# Minibinder variants against a Corynebacterium Rieske protein

The target was a Rieske (2Fe-2S) protein from Corynebacterium.

Target sequence: MFLLATASTFSGLVLTACAGKAQEMDISDVPVGSAIIRDGIILAQPEPGVYKAYSADCPHQHSQITEVDGDLVRCPTHHSEFSIVDGAVLTGPARDPLKDFEISTVGTTATISG

Starting minibinder: SLSDDEFSRIYIEFKRRMRRRFGREGLRAMIRAFYEARKLPPEAAKESVRRVYRERFPPDERLERLLELIIDAQFP

Folding the sequences together gives this model.
């Protein structure tokens, strides 16, 4: 707690985060209304200038999501499909939404943590 | 009940037939119907999806059979 008390002004335990790590990604090639998948991250732009980041780890059985189809992404193992807008399941067998990450943007660079 | 592999095969076949017969727009209507139905209790969810199909598309025994298998698995 002593170290954490000084570190918890960091936002506290809340963010194991300091350990975690922000990952930087180029957003210049993310299509509006769609997404790219890179380095285990789904990086989406559902609306112009609005960016979302999700784990590519499928919540069903932890296969990697590798397919993008317009405004949805698809896990190739059992074909669960997810909205890029909010990570919601569109069709199973997955039952949980995608894990979402915090994202902020400066210029053409996103910083993603979570 | 269906295994995950069986569900996937049925769902893939349903999507393929929907797209071939009714185009991308027809397929997207059904994907949206499945999404919206998740907000409802199971029996209401199934009926909601059935209604979207019936109101928008002509009768098709093969598609409707596949649809019934999907909604039974999706909204148990």
């Amino acid at each position: 707690m002593f170290l954490l008390a000084t570190a918890s002004t960091f936002s506290g335990l809340v963010l194991t985060a300091c350990a975690g790590k922000a990952q930087e990604m180029d957003i210049s090639d993310v299509p509006v209304g769609s997404a790219i998948i890179r380095d285990g991250i789904i990086l989406a732009q559902p609306e112009p200038g609005v960016y979302k980041a999700y784990s590519a780890d499928c919540p069903h059985q932890h296969s990697q999501i590798t397919e993008v189809d317009g405004d949805l992404v698809r896990c190739p193992t059992h074909h669960s499909e997810f909205s890029i807008v909010d990570g919601a399941v569109l069709t199973g067998p997955a039952r949980d939404p995608l894990k979402d990450f915090e994202i902020s943007t400066v210029g053409t660079t996103a910083t993603i943590s979570g | 009940s269906l295994s995950d592999d069986e569900f996937s095969r049925i769902y893939i076949e349903f999507k393929r037939r929907m797209r071939r017969r009714f185009g991308r727009e027809g397929l997207r209507a059904m994907i949206r119907a499945f999404y919206e139905a998740r907000k409802l209790p199971p029996e209401a969810a199934k009926e909601s999806v059935r209604r979207v199909y019936r109101e928008r598309f002509p009768p098709d025994e093969r598609l409707e059979r596949l649809l019934e298998l999907i909604i039974d698995a999706q909204f148990p």

All structures and binding effects described here were predicted by computation, with no experimental measurements.

## Variant 1: F to Y at position 7

The starting design served as the first template. Its F7, in helix 1, rested against target G92 and P93 and was changed to Y. The variant came out behind in the prediction and could not be placed reliably on the target. The added hydroxyl may have been poorly accommodated in this template.

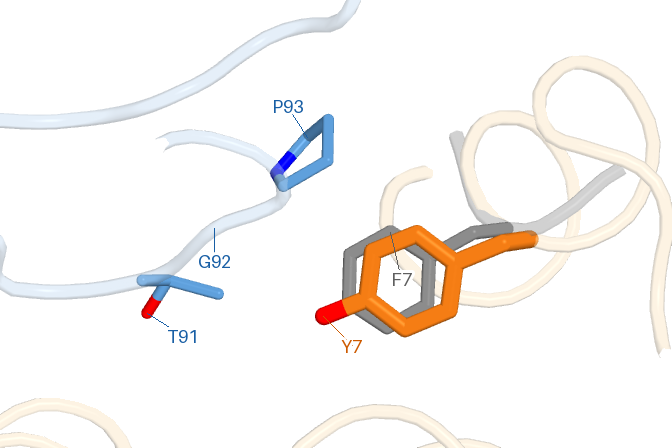
F to Y at position 7, overlaid on the template's pose near target T91, G92 and P93, with the old side chain gray, the new one orange and target residues blue. Only one of the repeated predictions is pictured each time, with dashes for its possible hydrogen bonds; the text counts only contacts that most of the models share.

## Variant 2: F to W at position 14, P to G at 58, R to E at 62, Q to N at 74

Of these binder residues, only Q74 in helix 4 consistently met the target, through a backbone hydrogen bond to R95. The modelled interface deteriorated. The binding pose was uncertain, and no single change could be blamed.

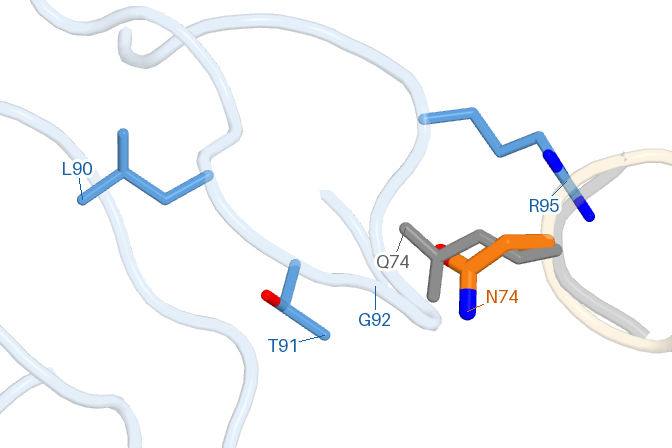
Q to N at position 74, overlaid on the template's pose near target L90, T91, G92 and R95.

## Variant 3: D to I at position 4

Binder D4, in helix 1, hydrogen-bonded to target H60 and Q61 and lay against H60, H78 and P93. Changing it to I was expected to hurt greatly. No dependable pose emerged, probably because a hydrocarbon side chain cannot replace a carboxylate's hydrogen bonds in this histidine-rich spot.

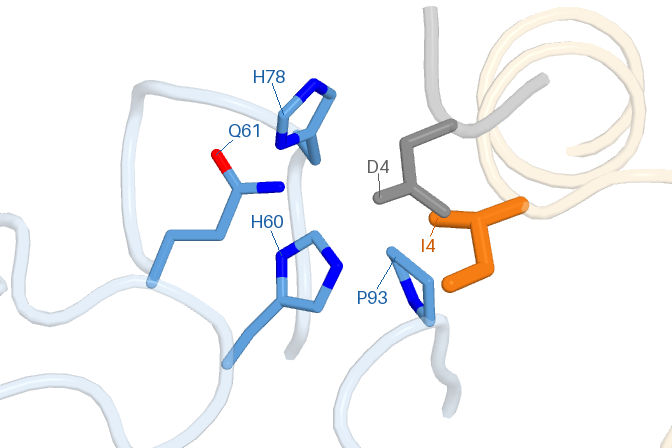
D to I at position 4, with target H60, Q61, H78 and P93.

## Variant 4: P to V at position 76

The binder's terminal residue, P76, only grazed target R95. With V there, the variant fell far behind in the prediction and had no settled pose. So faint a contact did not explain the loss.

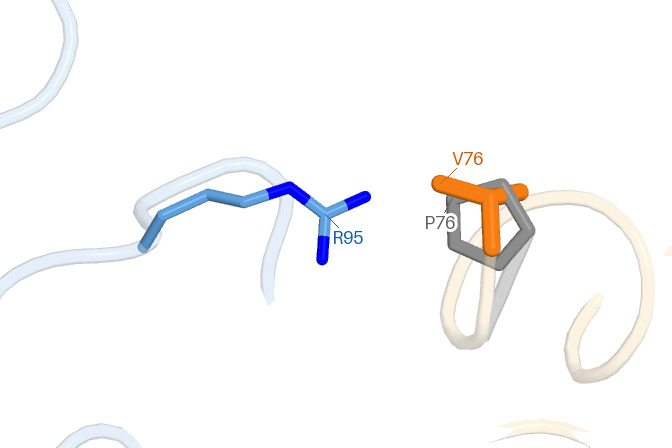
P to V at position 76, overlaid on the template's pose near target R95.

## Variant 5: F to Y at position 34

Binder F34, in helix 2, brushed target L90 and T91. The change to Y was expected to hurt. Placement became uncertain, perhaps because a hydroxyl was unwelcome beside the nonpolar parts of that loop.

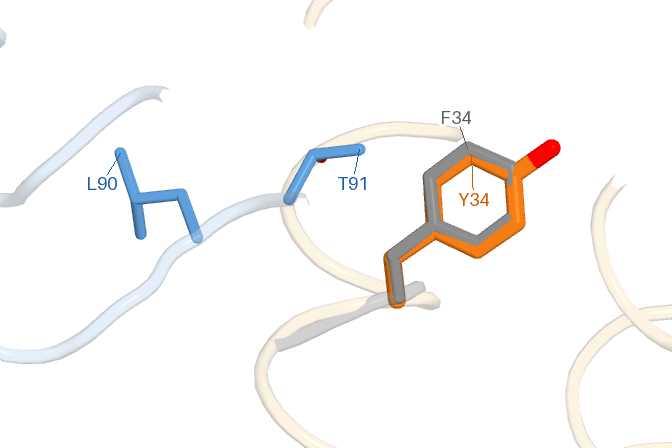
F to Y at position 34, overlaid on the template's pose near target L90 and T91.

## Variant 6: I to A at position 12, F to M at 34, R to A at 38, Q to V at 74

Binder I12 leaned on target H79, F34 skimmed L90 and T91, R38 lay against V89 near the similarly charged R95, and Q74 made its backbone bond to R95. The modelled interface deteriorated sharply, leaving no reliable pose. Trimming several side chains at once probably removed too much contact surface.

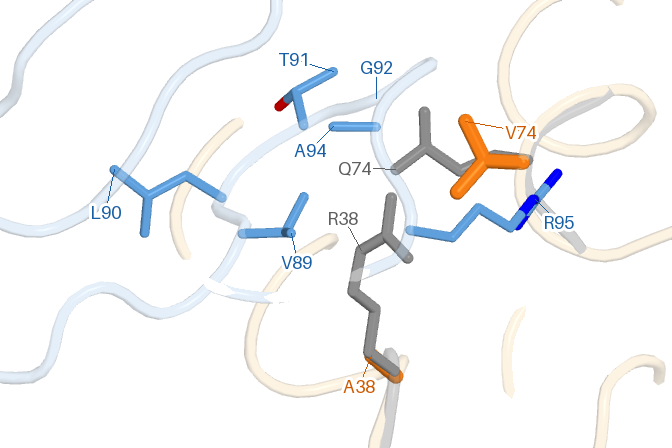
R to A at position 38 and Q to V at 74, overlaid on the template's pose near target V89, L90, T91, G92, A94 and R95.

## Variant 7: S to A at position 48, A to F at 73

Binder S48, in helix 3, had no lasting target contact, and A73, in helix 4, just reached target R95. The variant came out ahead in the prediction and became the template.

F73 settled against target P93 and made a backbone hydrogen bond to R95, while A48 stayed off the interface. Binder R28, F34 and Y35 gained contacts, although D4 lost its bond to target Q61. Aromatic packing against proline was a plausible benefit, but the changes were not tested separately.

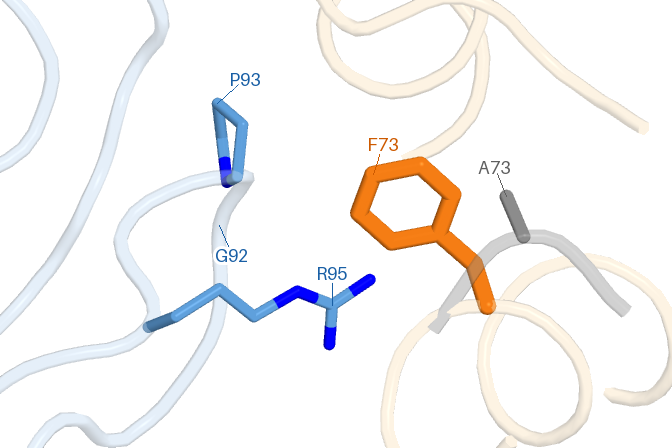
A to F at position 73, with target G92, P93 and R95.

## Variant 8: D to M at position 4

In this template, binder D4 hydrogen-bonded to target H60 and touched P93. M in its place came out far behind in the prediction, with an unresolved pose. Flexible M fared poorly, as branched I had, suggesting that the missing polar group mattered more than shape.

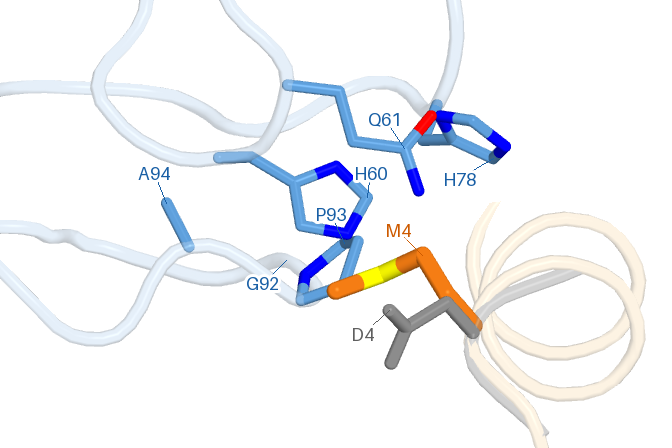
D to M at position 4, overlaid on the template's pose near target H60, Q61, H78, G92, P93 and A94.

## Variant 9: D to E at position 5

Binder D5, in helix 1, hydrogen-bonded to target H78. Lengthening it to E left the prediction essentially unchanged, and the template was kept. E5 preserved the bond and added packing against H78, while binder Y35 lost a bond to target D86. Either acid apparently served.

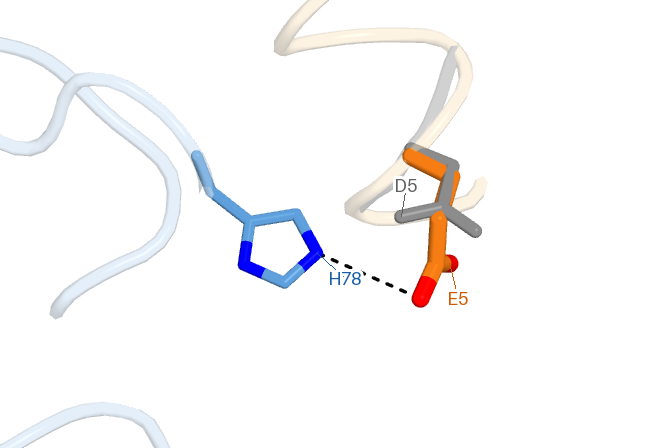
D to E at position 5, with target H78.

## Variant 10: F to I at position 34, R to Y at 38

Binder F34 lay against target T91, while R38 touched V89 and hydrogen-bonded to its backbone. Together, the changes were expected to hurt substantially. The pose was unreliable; either the lost ring or the lost arginine could have loosened helix 2 from this loop.

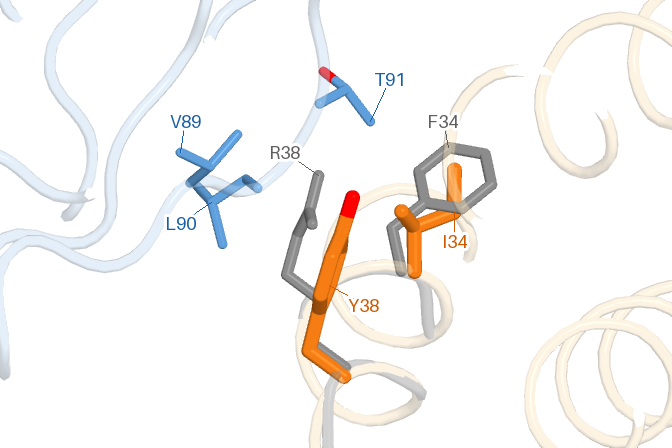
R to Y at position 38 and F to I at 34, overlaid on the template's pose near target V89, L90 and T91.

## Variant 11: Y to R at position 35

Binder Y35, in helix 2, covered target S83, D86, A88 and L90 and hydrogen-bonded to D86. With R there, the modelled interface improved, and the change was carried forward.

R35 formed a salt bridge with target D71 and still touched L90. Binder F7 and R38 gained packing, whereas R28 lost its bonds to target D69 and D71, and I31 left target L72. Arginine probably suited a hydrophobic patch flanked by acids because it pairs a nonpolar stem with a positive tip.

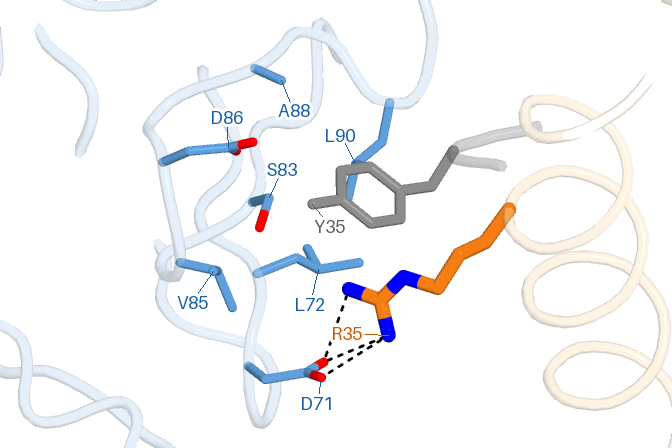
Y to R at position 35, with target D71, L72, S83, V85, D86, A88 and L90.

## Variant 12: D to N at position 5, Y to V at 11

In helix 1, binder D5 hydrogen-bonded to target H78, and Y11 bonded to E81 while lying against E81 and T91. The prediction put this variant far behind, without a trustworthy pose. V lacks tyrosine's reach and hydroxyl, though the lost charge at position 5 may also have contributed.

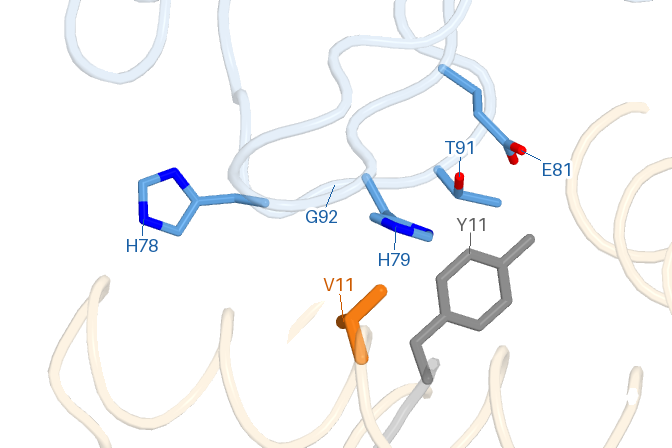
Y to V at position 11, with target H78, H79, E81, T91 and G92.

## Variant 13: S to A at position 8, R to Y at 32, F to H at 73, Q to N at 74

Binder S8 touched target H78 and bonded to its backbone, while R32 had no regular partner. F73 rested on target P93 and R95, and Q74 touched T91 and bonded to the G92 backbone. The combination was expected to help and became the template.

A8 kept the H78 contact without the bond, and Y32 gained a hydrogen bond to target D71. H73 lay against P93 with a backbone bond to R95, and N74 retained the G92 bond. Target D71 also switched its salt bridge from binder R35 back to R28. This richer bonding around D71 may have helped, but no change was isolated.

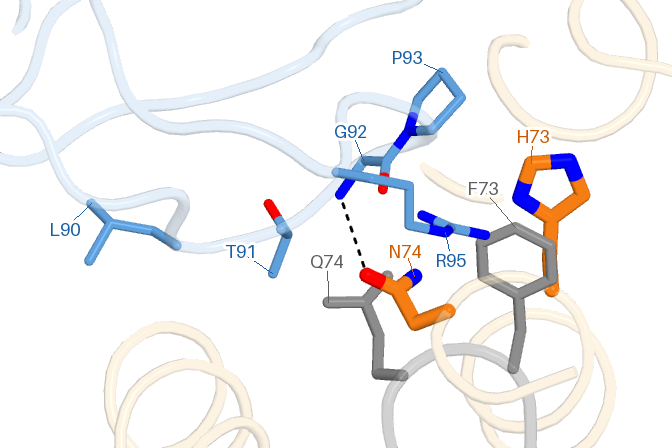
Q to N at position 74 and F to H at 73, with target L90, T91, G92, P93 and R95.

## Variant 14: I to Y at position 31, Y to F at 32

In helix 2, binder I31 sat against target L72 and L90, and Y32 hydrogen-bonded to D71. The modelled interface deteriorated severely.

Y31 touched target L72 and T91 and bonded to E81, but no longer met L90. F32 lost steady target contact, and binder D4 left target P93. The new bond apparently could not offset the missing hydroxyl at position 32, the altered packing at 31, or both.

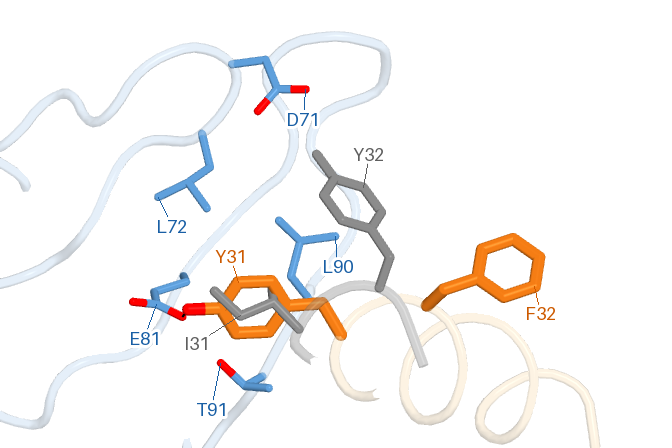
I to Y at position 31 and Y to F at 32, with target D71, L72, E81, L90 and T91.

## Variant 15: Y to F at position 11, R to Q at 35

Binder Y11 hydrogen-bonded to target E81 and T91, while R35 now formed a salt bridge with D86 and touched L90. The variant came out far behind in the prediction and could not be positioned with confidence. Each change removed a group that paired with a target acid, so either could have been responsible.

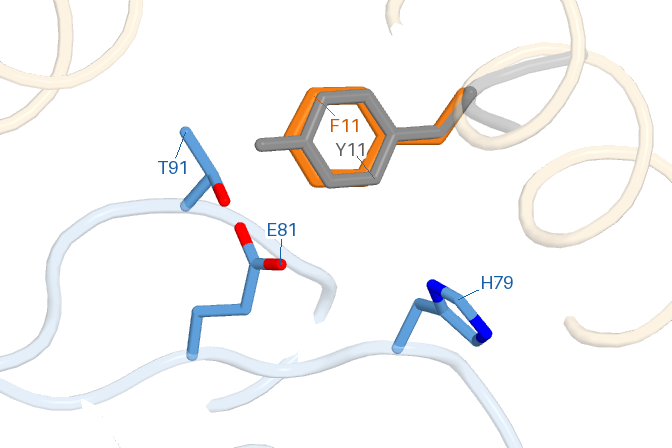
Y to F at position 11, overlaid on the template's pose near target H79, E81 and T91.

## Variant 16: D to K at position 4, F to H at 7, K to R at 15, R to M at 38

Binder D4 bonded to target H60, and F7 lay against G92 and P93. K15 paired with target E81 and H79 near the positive R74, and R38 bonded to the V89 and L90 backbone. These changes were expected to hurt badly, and no credible pose resulted. Losing D4 was a likely contributor, given its earlier replacements, but the others could not be cleared.

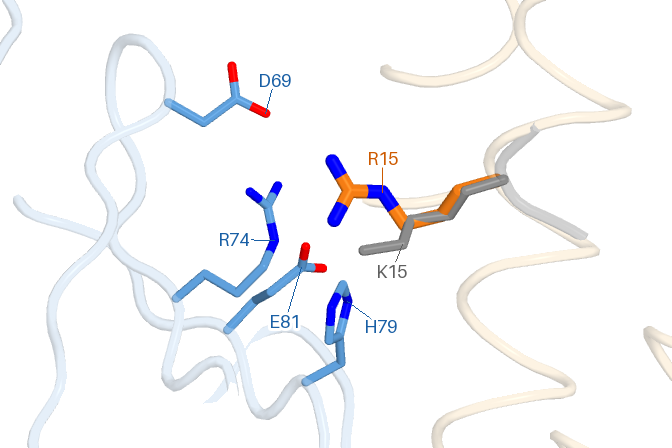
K to R at position 15, overlaid on the template's pose near target D69, R74, H79 and E81.

## Variant 17: F to Y at position 7

Binder F7, still against target G92 and P93, was changed to Y in the current template. The modelled interface improved greatly, and this variant became the template.

Y7 kept the same packing and showed no new hydrogen bond. Binder R35 gained a backbone-to-backbone bond with target L90, while R38 lost its bond to V89 and H73 left P93. These shifts did not clearly explain the gain. Since the same change had come out behind in variant 1, its effect presumably depended on the intervening changes, perhaps H73, which had shared target P93.

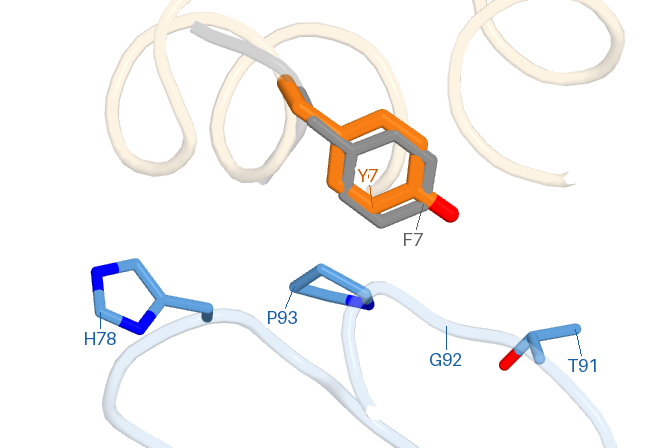
F to Y at position 7, with target H78, T91, G92 and P93.

## Variant 18: R to H at position 35, N to S at 74

Binder R35 formed a salt bridge with target D86 and met L90 through packing and a backbone bond. N74 bonded to the target G92 backbone. The pair came out far behind in the prediction.

H35 kept the L90 contacts and bonded to the V89 backbone but lacked the salt bridge, and S74 had no persistent contact. Binder R38 shifted its bond from target L90 to A94. Either shortened side chain might have caused the decline.

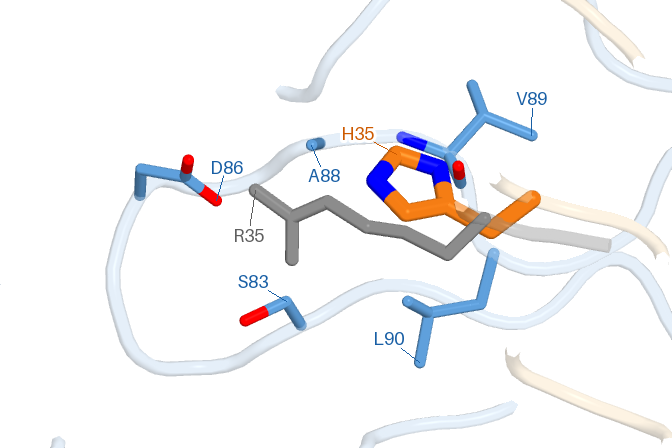
R to H at position 35, with target S83, D86, A88, V89 and L90.

## Variant 19: N to S at position 74

Binder N74, bonded to the target G92 backbone, was changed to S alone. The modelled interface deteriorated markedly.

S74 merely grazed target R95. Elsewhere, binder I31 lost target L72 and L90, and Y32 lost its bond to D71. Serine was probably too short to reach G92, with effects that spread to helix 2. This change alone could therefore account for the previous result, leaving the effect of H35 unknown.

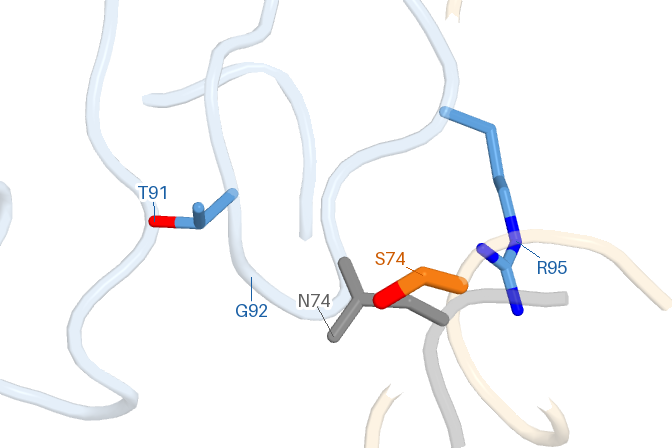
N to S at position 74, with target T91, G92 and R95.

## Final design and target preferences

Variant 17 was the best overall, far ahead of the starting design in the prediction and with a confidently modelled interface. It carried Y7, A8, Y32, R35, A48, H73 and N74.

Final sequence: SLSDDEYARIYIEFKRRMRRRFGREGLRAMIYAFREARKLPPEAAKEAVRRVYRERFPPDERLERLLELIIDHNFP

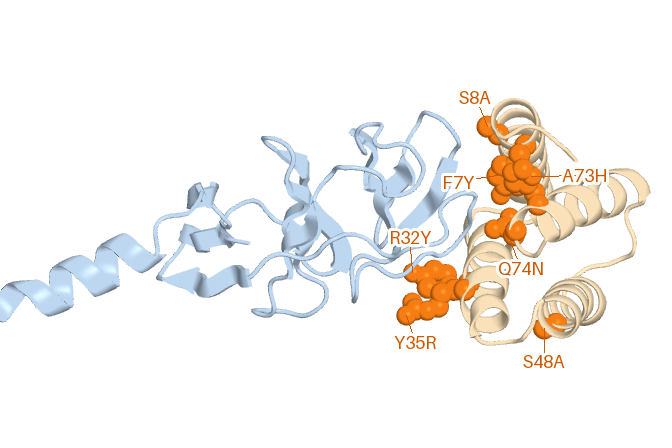
The final complex, with the target pale blue, the binder pale orange and side chains that differ from the start as orange spheres.

On binder helix 1, the predictions favored D4 against target H60 and Q61, and either acid at position 5 beside H78. An aromatic ring at position 7 covered target G92 and P93, with Y preferred only in the later template. Binder Y11 and K15 offered a hydroxyl and a positive charge to target E81, although neither was changed alone.

On helix 2, the favored design placed nonpolar I31 and F34 against target L72, L90 and T91. Binder R28, Y32 and R35 supplied positive or hydrogen-bonding groups to target D69, D71 and D86, and R38 bonded to the L90 backbone. On helix 4, the predictions favored a ring at position 73 and an amide at 74 long enough to reach target G92.

The single changes to avoid, by these predictions, were I or M at position 4, Y at 34, S at 74 and V at 76. Combinations that stripped polar partners from the target's acids were also expected to hurt.